Side-chain substitutions in a minibinder against a bacterial oxidoreductase

The binder covers a largely helical surface of an oxidoreductase from Alphaproteobacteria, where hydrophobic side chains lie among charged ones, many of them arginines. It is a 69-residue minibinder that meets this surface mainly through helices 1 and 2, with a smaller contact from helix 4. All structures and binding outcomes described here are computed predictions, not measurements.

Target sequence: MPLVKGNHVVDDEFVALADEDSIPDRGGILISAARFLADPDGILARDGKVGVIWPNNRDLDDLVPCLSQLAVVGLVFPTFKDGRAYSQARILRERYAYRGELRATGQVLRDQFVFMLRAGFDTFSVKKDSDAEAFAGVAKRYSVFYQPTGDGRVPAFRRRLGFNIAGANP

Starting binder sequence: QNKRDVFLHKLQTIFYILQKEEGLDPDIAMEKVMDIYEDFRDYDDDDFDEFSEEELESMIKNAYDNLNR

Each round is built on, and compared with, the best design so far, called the baseline. Substitutions always refer to the binder.

In round 1, modeling R4L greatly destabilizes the complex. Binder Arg4, in helix 1, forms a salt bridge with target Asp111 despite lying near target Arg110. Leucine cannot supply that charge, which may be why no reliable binding mode emerges. The baseline stands.

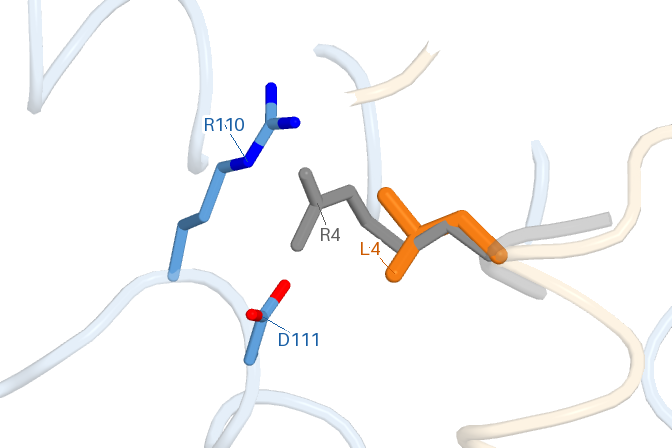
R4L is overlaid on the earlier pose near target Arg110 and Asp111, with the old side chain gray, the new one orange and target residues blue. Here and below, any dashes link polar atoms that lie close in one sampled model; the text counts only contacts that most of the models share.

Judged against the baseline, R4D+I14F in round 2 confers greatly diminished predicted binding and is dropped. Aspartate would face target Asp111 with a like charge, while phenylalanine adds bulk where binder Ile14 meets target Leu161 and Phe163. Either could explain why the binder cannot be placed with confidence.

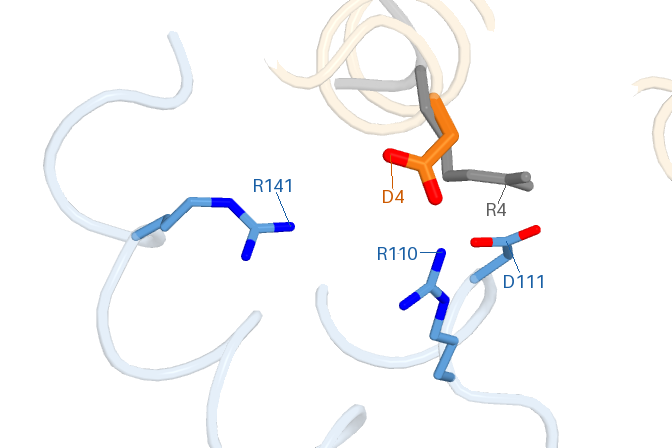
R4D is overlaid on the earlier pose beside target Arg110, Asp111 and Arg141.

Q12E+Q19E, in round 3, appears highly beneficial to predicted binding and becomes the baseline. In helix 1, Glu12 keeps the glutamine's packing on target Val114 and Phe115 and turns its hydrogen bond with Arg118 into a salt bridge. Glu19 pairs with target Arg90, which Gln19 only grazed. Charge complementarity probably helps, although the pose also shifts and neither substitution is tested alone.

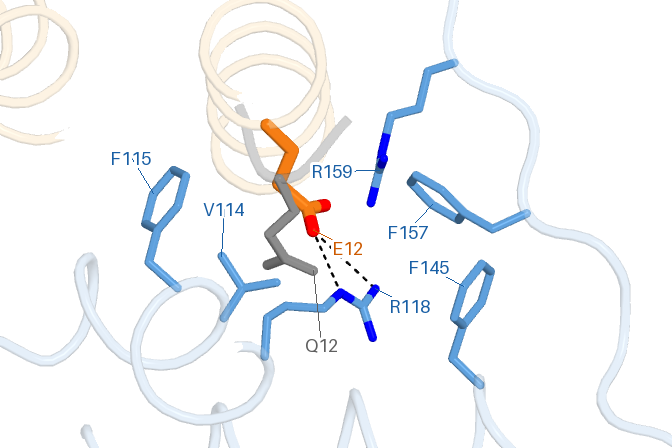
Q12E is shown with target residues including Val114, Phe115 and Arg118.

When R4S+L8F is modeled in round 4, the complex is severely destabilized, with no dependable pose. Serine cannot reproduce the salt bridge to target Asp111, and phenylalanine may crowd the spot where binder Leu8 rests against that same residue. Both are discarded.

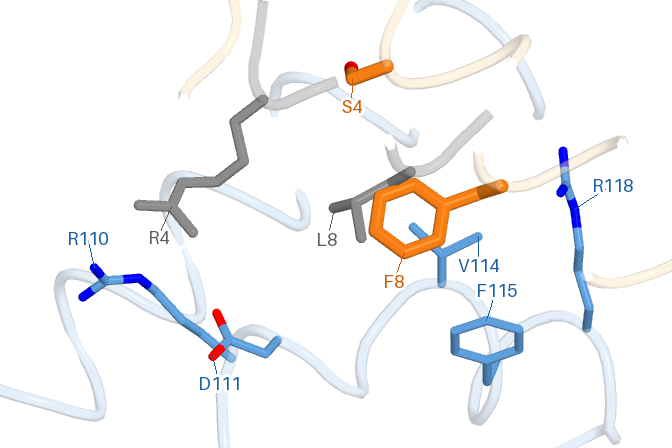
R4S+L8F is shown with target Arg110, Asp111, Val114, Phe115 and Arg118.

Relative to the baseline, E21Q in round 5 confers essentially no change in predicted binding and is not kept. Neither side chain makes a lasting target contact from this helix 1 position, consistent with the charge mattering little in this pose.

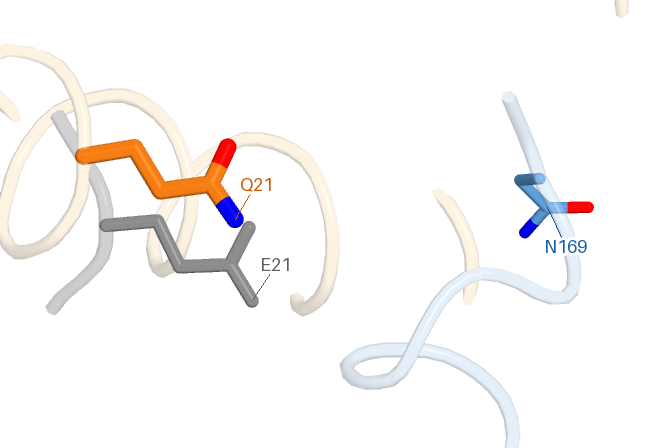
E21Q is shown with target Asn169.

In round 6, F15V+E31S appears beneficial to computed binding and is carried forward. Binder Phe15 only brushed target Arg90 and Phe115, whereas the smaller valine packs against Phe115. In helix 2, Ser31 replaces a glancing contact with hydrogen bonds to the backbone of target Lys81 and Gly83. Smaller side chains may let the shifted binder sit more snugly, but the credit cannot be divided.

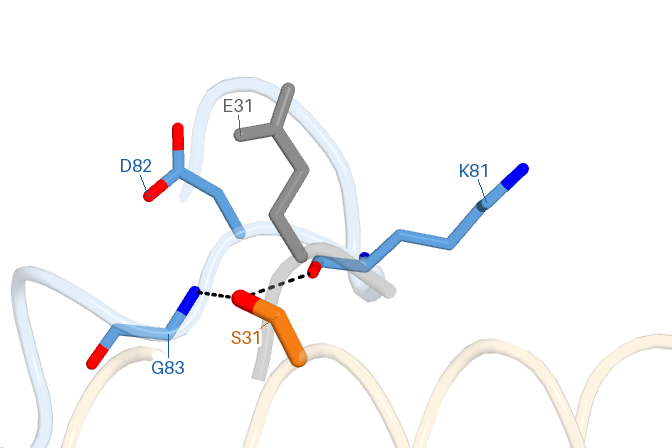
E31S is shown with target Lys81, Asp82 and Gly83.

With R4Y+E57V modeled in round 7, the complex is strongly destabilized, and the baseline is unchanged. Tyr4 still packs on target Arg110 and Asp111, but a hydrogen bond replaces the salt bridge. In helix 4, Glu57 paired with target Arg160 and lay against Phe157 and Leu161, whereas valine meets Phe163 in a shifted pose. The lost charge pairs are a plausible cause.

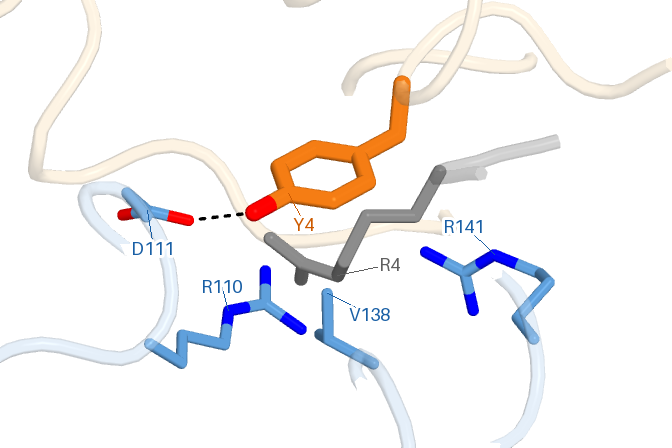
R4Y is shown with target Arg110, Asp111, Val138 and Arg141.

Against the baseline, L8Q+H9M in round 8 confers much weaker predicted binding and is rejected. Binder position 8 moves from target Asp111 to Val114, and position 9 from Thr149 to Phe157 and Arg159. Binder Arg4 also stops packing on Asp111, suggesting a disturbed fit at the start of helix 1.

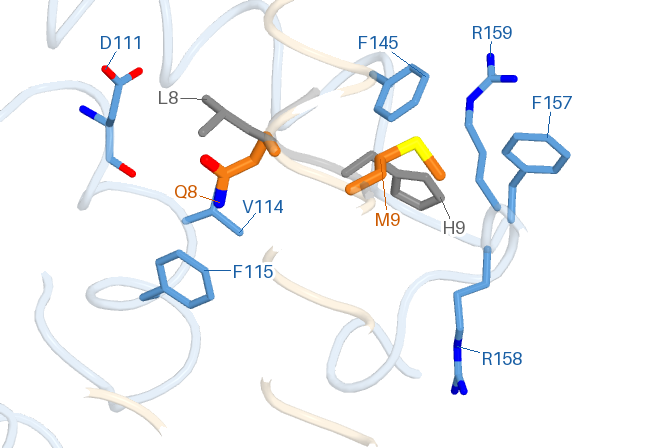
L8Q+H9M is shown with target residues including Asp111, Val114, Phe157 and Arg159.

M30T+S58A, in round 9, appears highly detrimental to predicted binding and is set aside. From helix 2, Met30 spans target Gly83, Tyr86 and Phe115, while the shorter threonine reaches only Tyr86. Binder position 58 makes no persistent contact in either form, so lost hydrophobic packing is the likelier explanation.

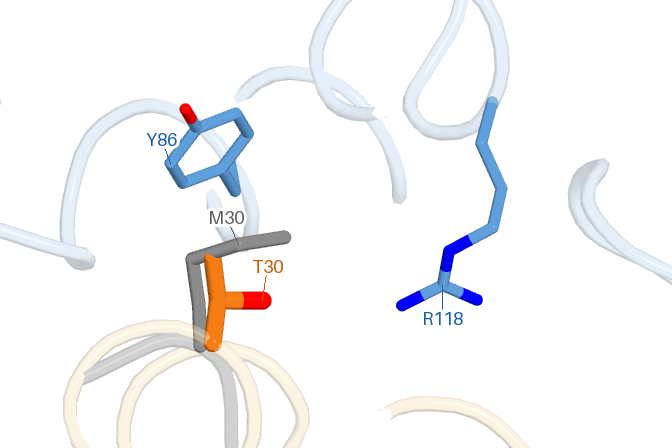
M30T is shown with target Tyr86 and Arg118, with the old binder overlaid on the new pose.

When L11I+K61I is modeled in round 10, the complex is destabilized, so neither substitution is kept. Binder Ile11 meets target Phe115 as leucine did, and position 61 in helix 4 trades target Leu161 for Phe157 and Arg160. Binder Glu53 comes near the like-charged target Asp151, but favorable contacts also form, leaving the decline without a clear explanation.

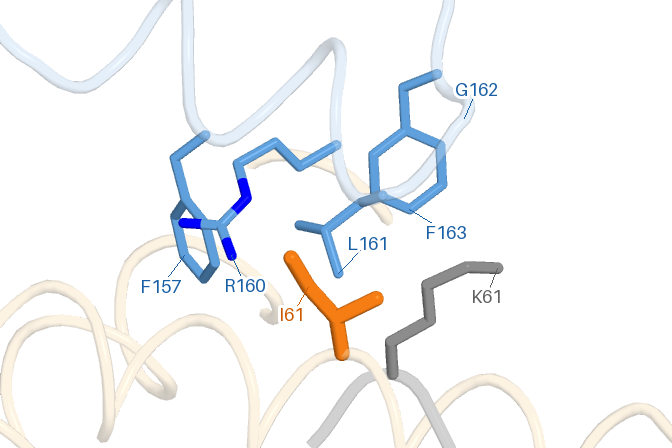
K61I is shown with target Phe157 and Arg160 through Phe163.

Compared with the baseline, R4D+D27H in round 11 confers far poorer predicted binding and is dropped. The charge facing target Asp111 is again reversed. Binder Asp27, in helix 2, lay against target Arg84 and made a backbone hydrogen bond with Ser87. No trustworthy pose remains from which to judge the histidine.

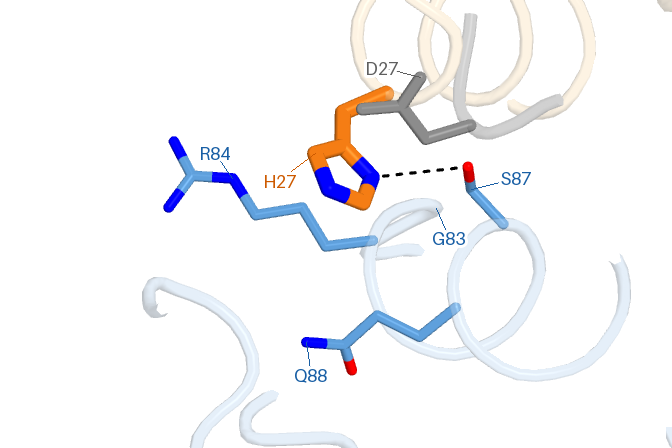
D27H is shown with target Gly83, Arg84, Ser87 and Gln88.

In round 12, L18I+R41G appears detrimental to modeled binding, and the baseline stays. Binder Leu18 packed on target Ile165 and binder Arg41 on Phe80, and both contacts vanish as the pose shifts. Glycine may also loosen helix 2.

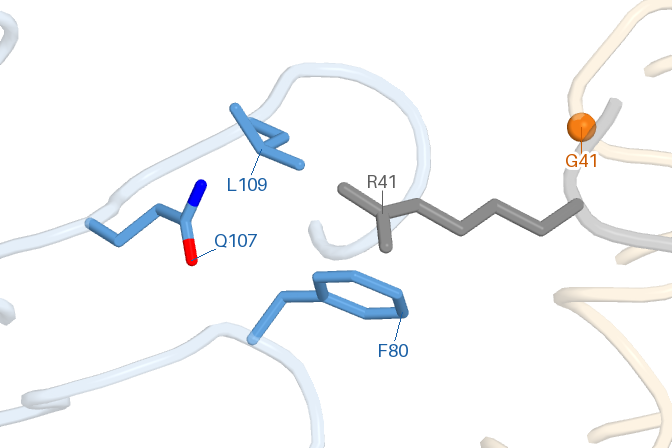
R41G is shown with target Phe80, Gln107 and Leu109.

Modeling S31V in round 13 destabilizes the complex, so serine is retained. Valine has no hydroxyl to bond with the backbone of target Lys81 and Gly83, and only skims Lys81. Since the earlier glutamate also made little contact, this site seems to suit a small polar side chain.

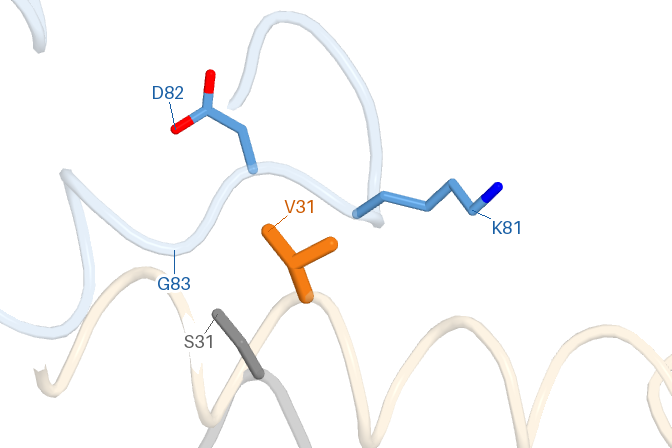
S31V is shown with target Lys81, Asp82 and Gly83.

Judged against the baseline, R4K+E57I in round 14 confers sharply diminished predicted binding and is rejected. Lys4 preserves the salt bridge to target Asp111 but not the arginine's packing, while Ile57 loses the bridge to target Arg160 and finds no stable contact. A positive charge at position 4 is therefore not enough in this combination.

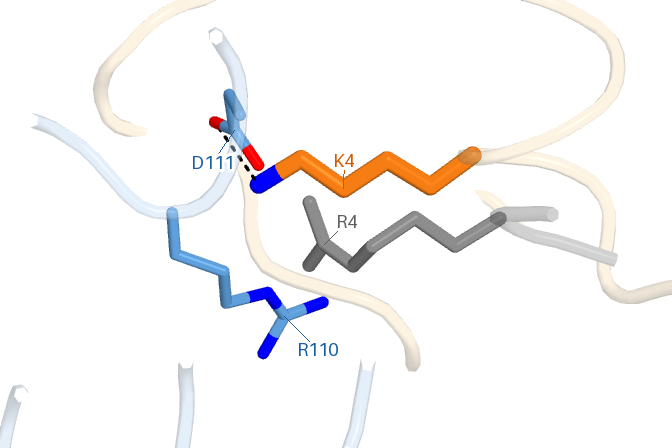
R4K is shown with target Arg110 and Asp111.

M34H+E57Y, in round 15, appears very damaging to predicted binding and is discarded, with no credible pose. Binder Met34, in helix 2, lay against target Phe80, Lys81 and Phe115, a mostly nonpolar site that may not suit the more rigid, polar histidine. Tyrosine also removes the charge that paired with target Arg160.

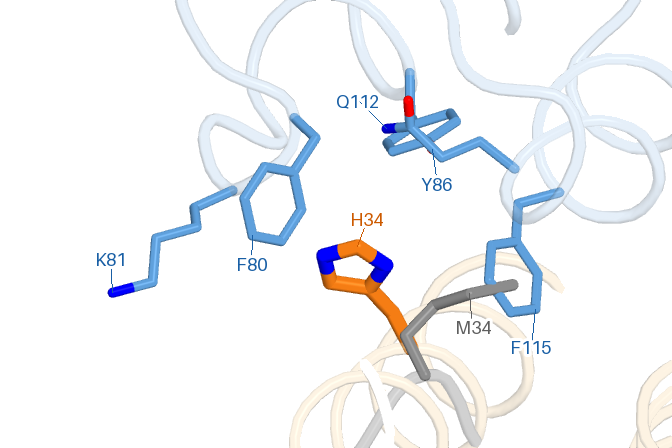
M34H is shown with target Phe80, Lys81, Tyr86, Gln112 and Phe115.

When K32E+E57Y is modeled in round 16, the complex is greatly destabilized, and the baseline holds. Binder position 32 stays off the interface, while Tyr57 gives up the contacts with target Phe157, Leu161 and Arg160 as the pose shifts. This points toward the loss of Glu57, though an indirect effect of Glu32 remains possible.

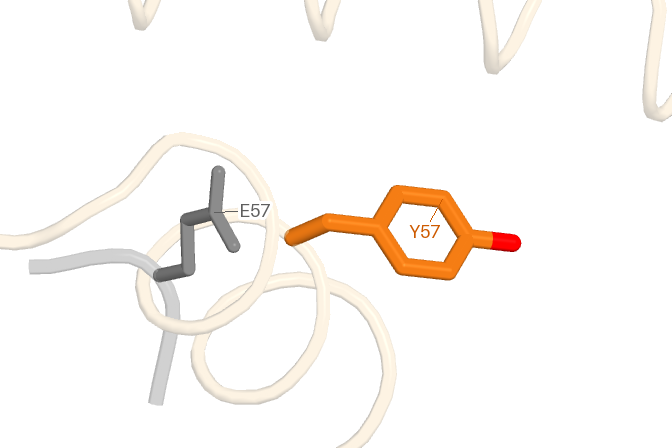
E57Y is shown with the old binder overlaid on the new pose and no target residue near enough to draw.

On the present baseline, R4L in round 17 confers greatly reduced predicted binding and is not adopted. As in round 1, no reliable pose survives, suggesting that the intervening gains cannot replace the hold of binder Arg4 on target Asp111.

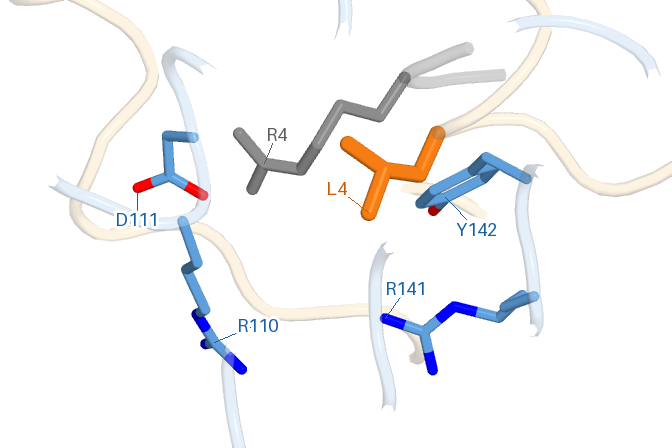
R4L is shown with target Arg110, Asp111, Arg141 and Tyr142.

In round 18, E22L appears largely inconsequential for predicted binding, and glutamate stays. Binder Glu22, in helix 1, packs on target Ile165, while leucine only brushes Ile165 and Ala166. The added hydrophobicity seems to find little to bury.

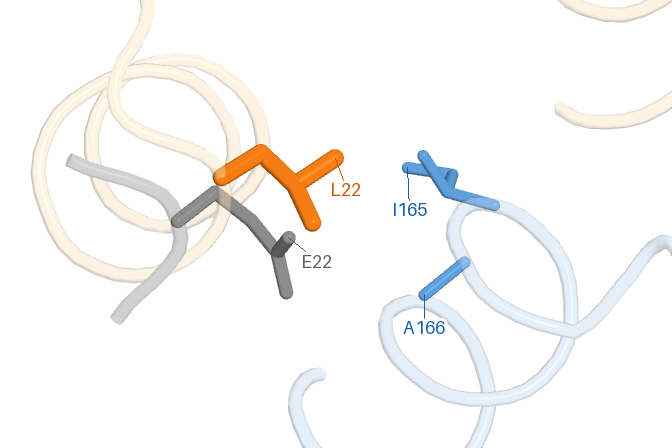
E22L is shown with target Ile165 and Ala166.

When P26Y is modeled in round 19, the complex is stabilized, and the substitution is adopted. Binder Pro26, in helix 2, only grazed target Ser87 and Arg90, whereas tyrosine packs against Tyr86, Ser87, Arg90 and Ala119. This broader contact presumably outweighs the lost backbone hydrogen bond between binder Asp27 and target Ser87.

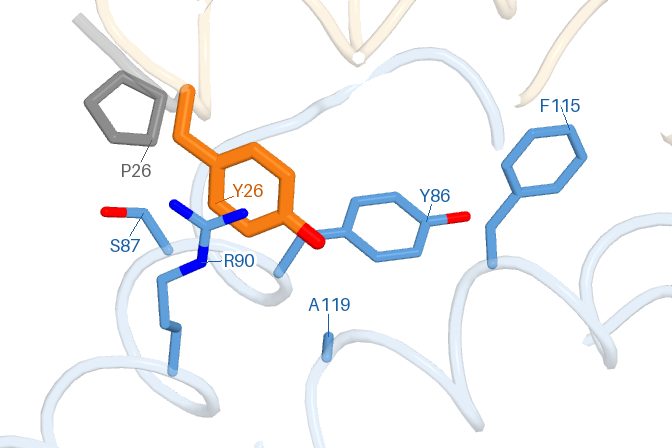
P26Y is shown with target Tyr86, Ser87, Arg90, Phe115 and Ala119.

The best design overall carries Q12E+F15V+Q19E+P26Y+E31S. Its modeled interface is confident, and it is predicted to bind far better than the starting design.

Final binder sequence: QNKRDVFLHKLETIVYILEKEEGLDYDIAMSKVMDIYEDFRDYDDDDFDEFSEEELESMIKNAYDNLNR

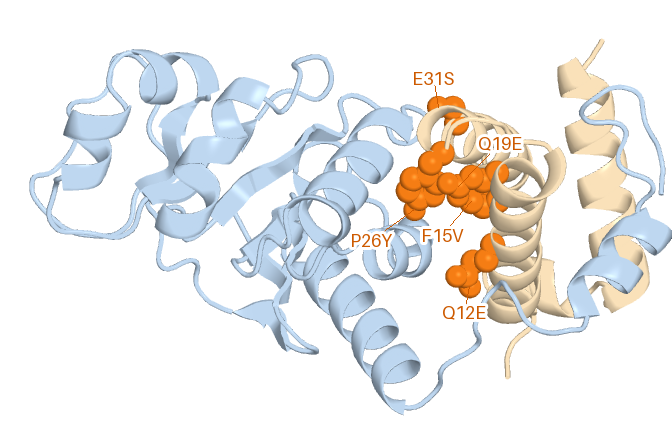
The final complex is shown with the target pale blue, the binder pale orange and side chains that differ from the start as orange spheres.

The predictions favor a binder that matches this target's charges. They favor arginine at binder position 4 against target Asp111, and glutamates at 12, 19 and 57 against target Arg118, Arg90 and Arg160. The evidence for Arg4 is direct, whereas that for these glutamates comes from paired substitutions.

Between the charges, the predictions favor close hydrophobic packing around target Phe80, Tyr86 and Phe115, supplied by a compact valine at binder position 15 and flexible methionines at 30 and 34, again judged from pairs. Single substitutions support tyrosine at 26, against target Tyr86 and Arg90, and serine at 31, against the backbone of target Lys81 and Gly83. Binder positions 21 and 22 tolerate the replacements tried, although both glutamates pair with target Arg158 in the final model.

The changes to avoid, by these predictions, are replacing binder Arg4, exchanging Glu57 for a hydrophobic or aromatic residue, and removing the hydroxyl of Ser31. Variants that disturb the packing of binder Leu8, Leu18, Met30, Met34 or Arg41 are also disfavored, with less certainty about which substitution is responsible.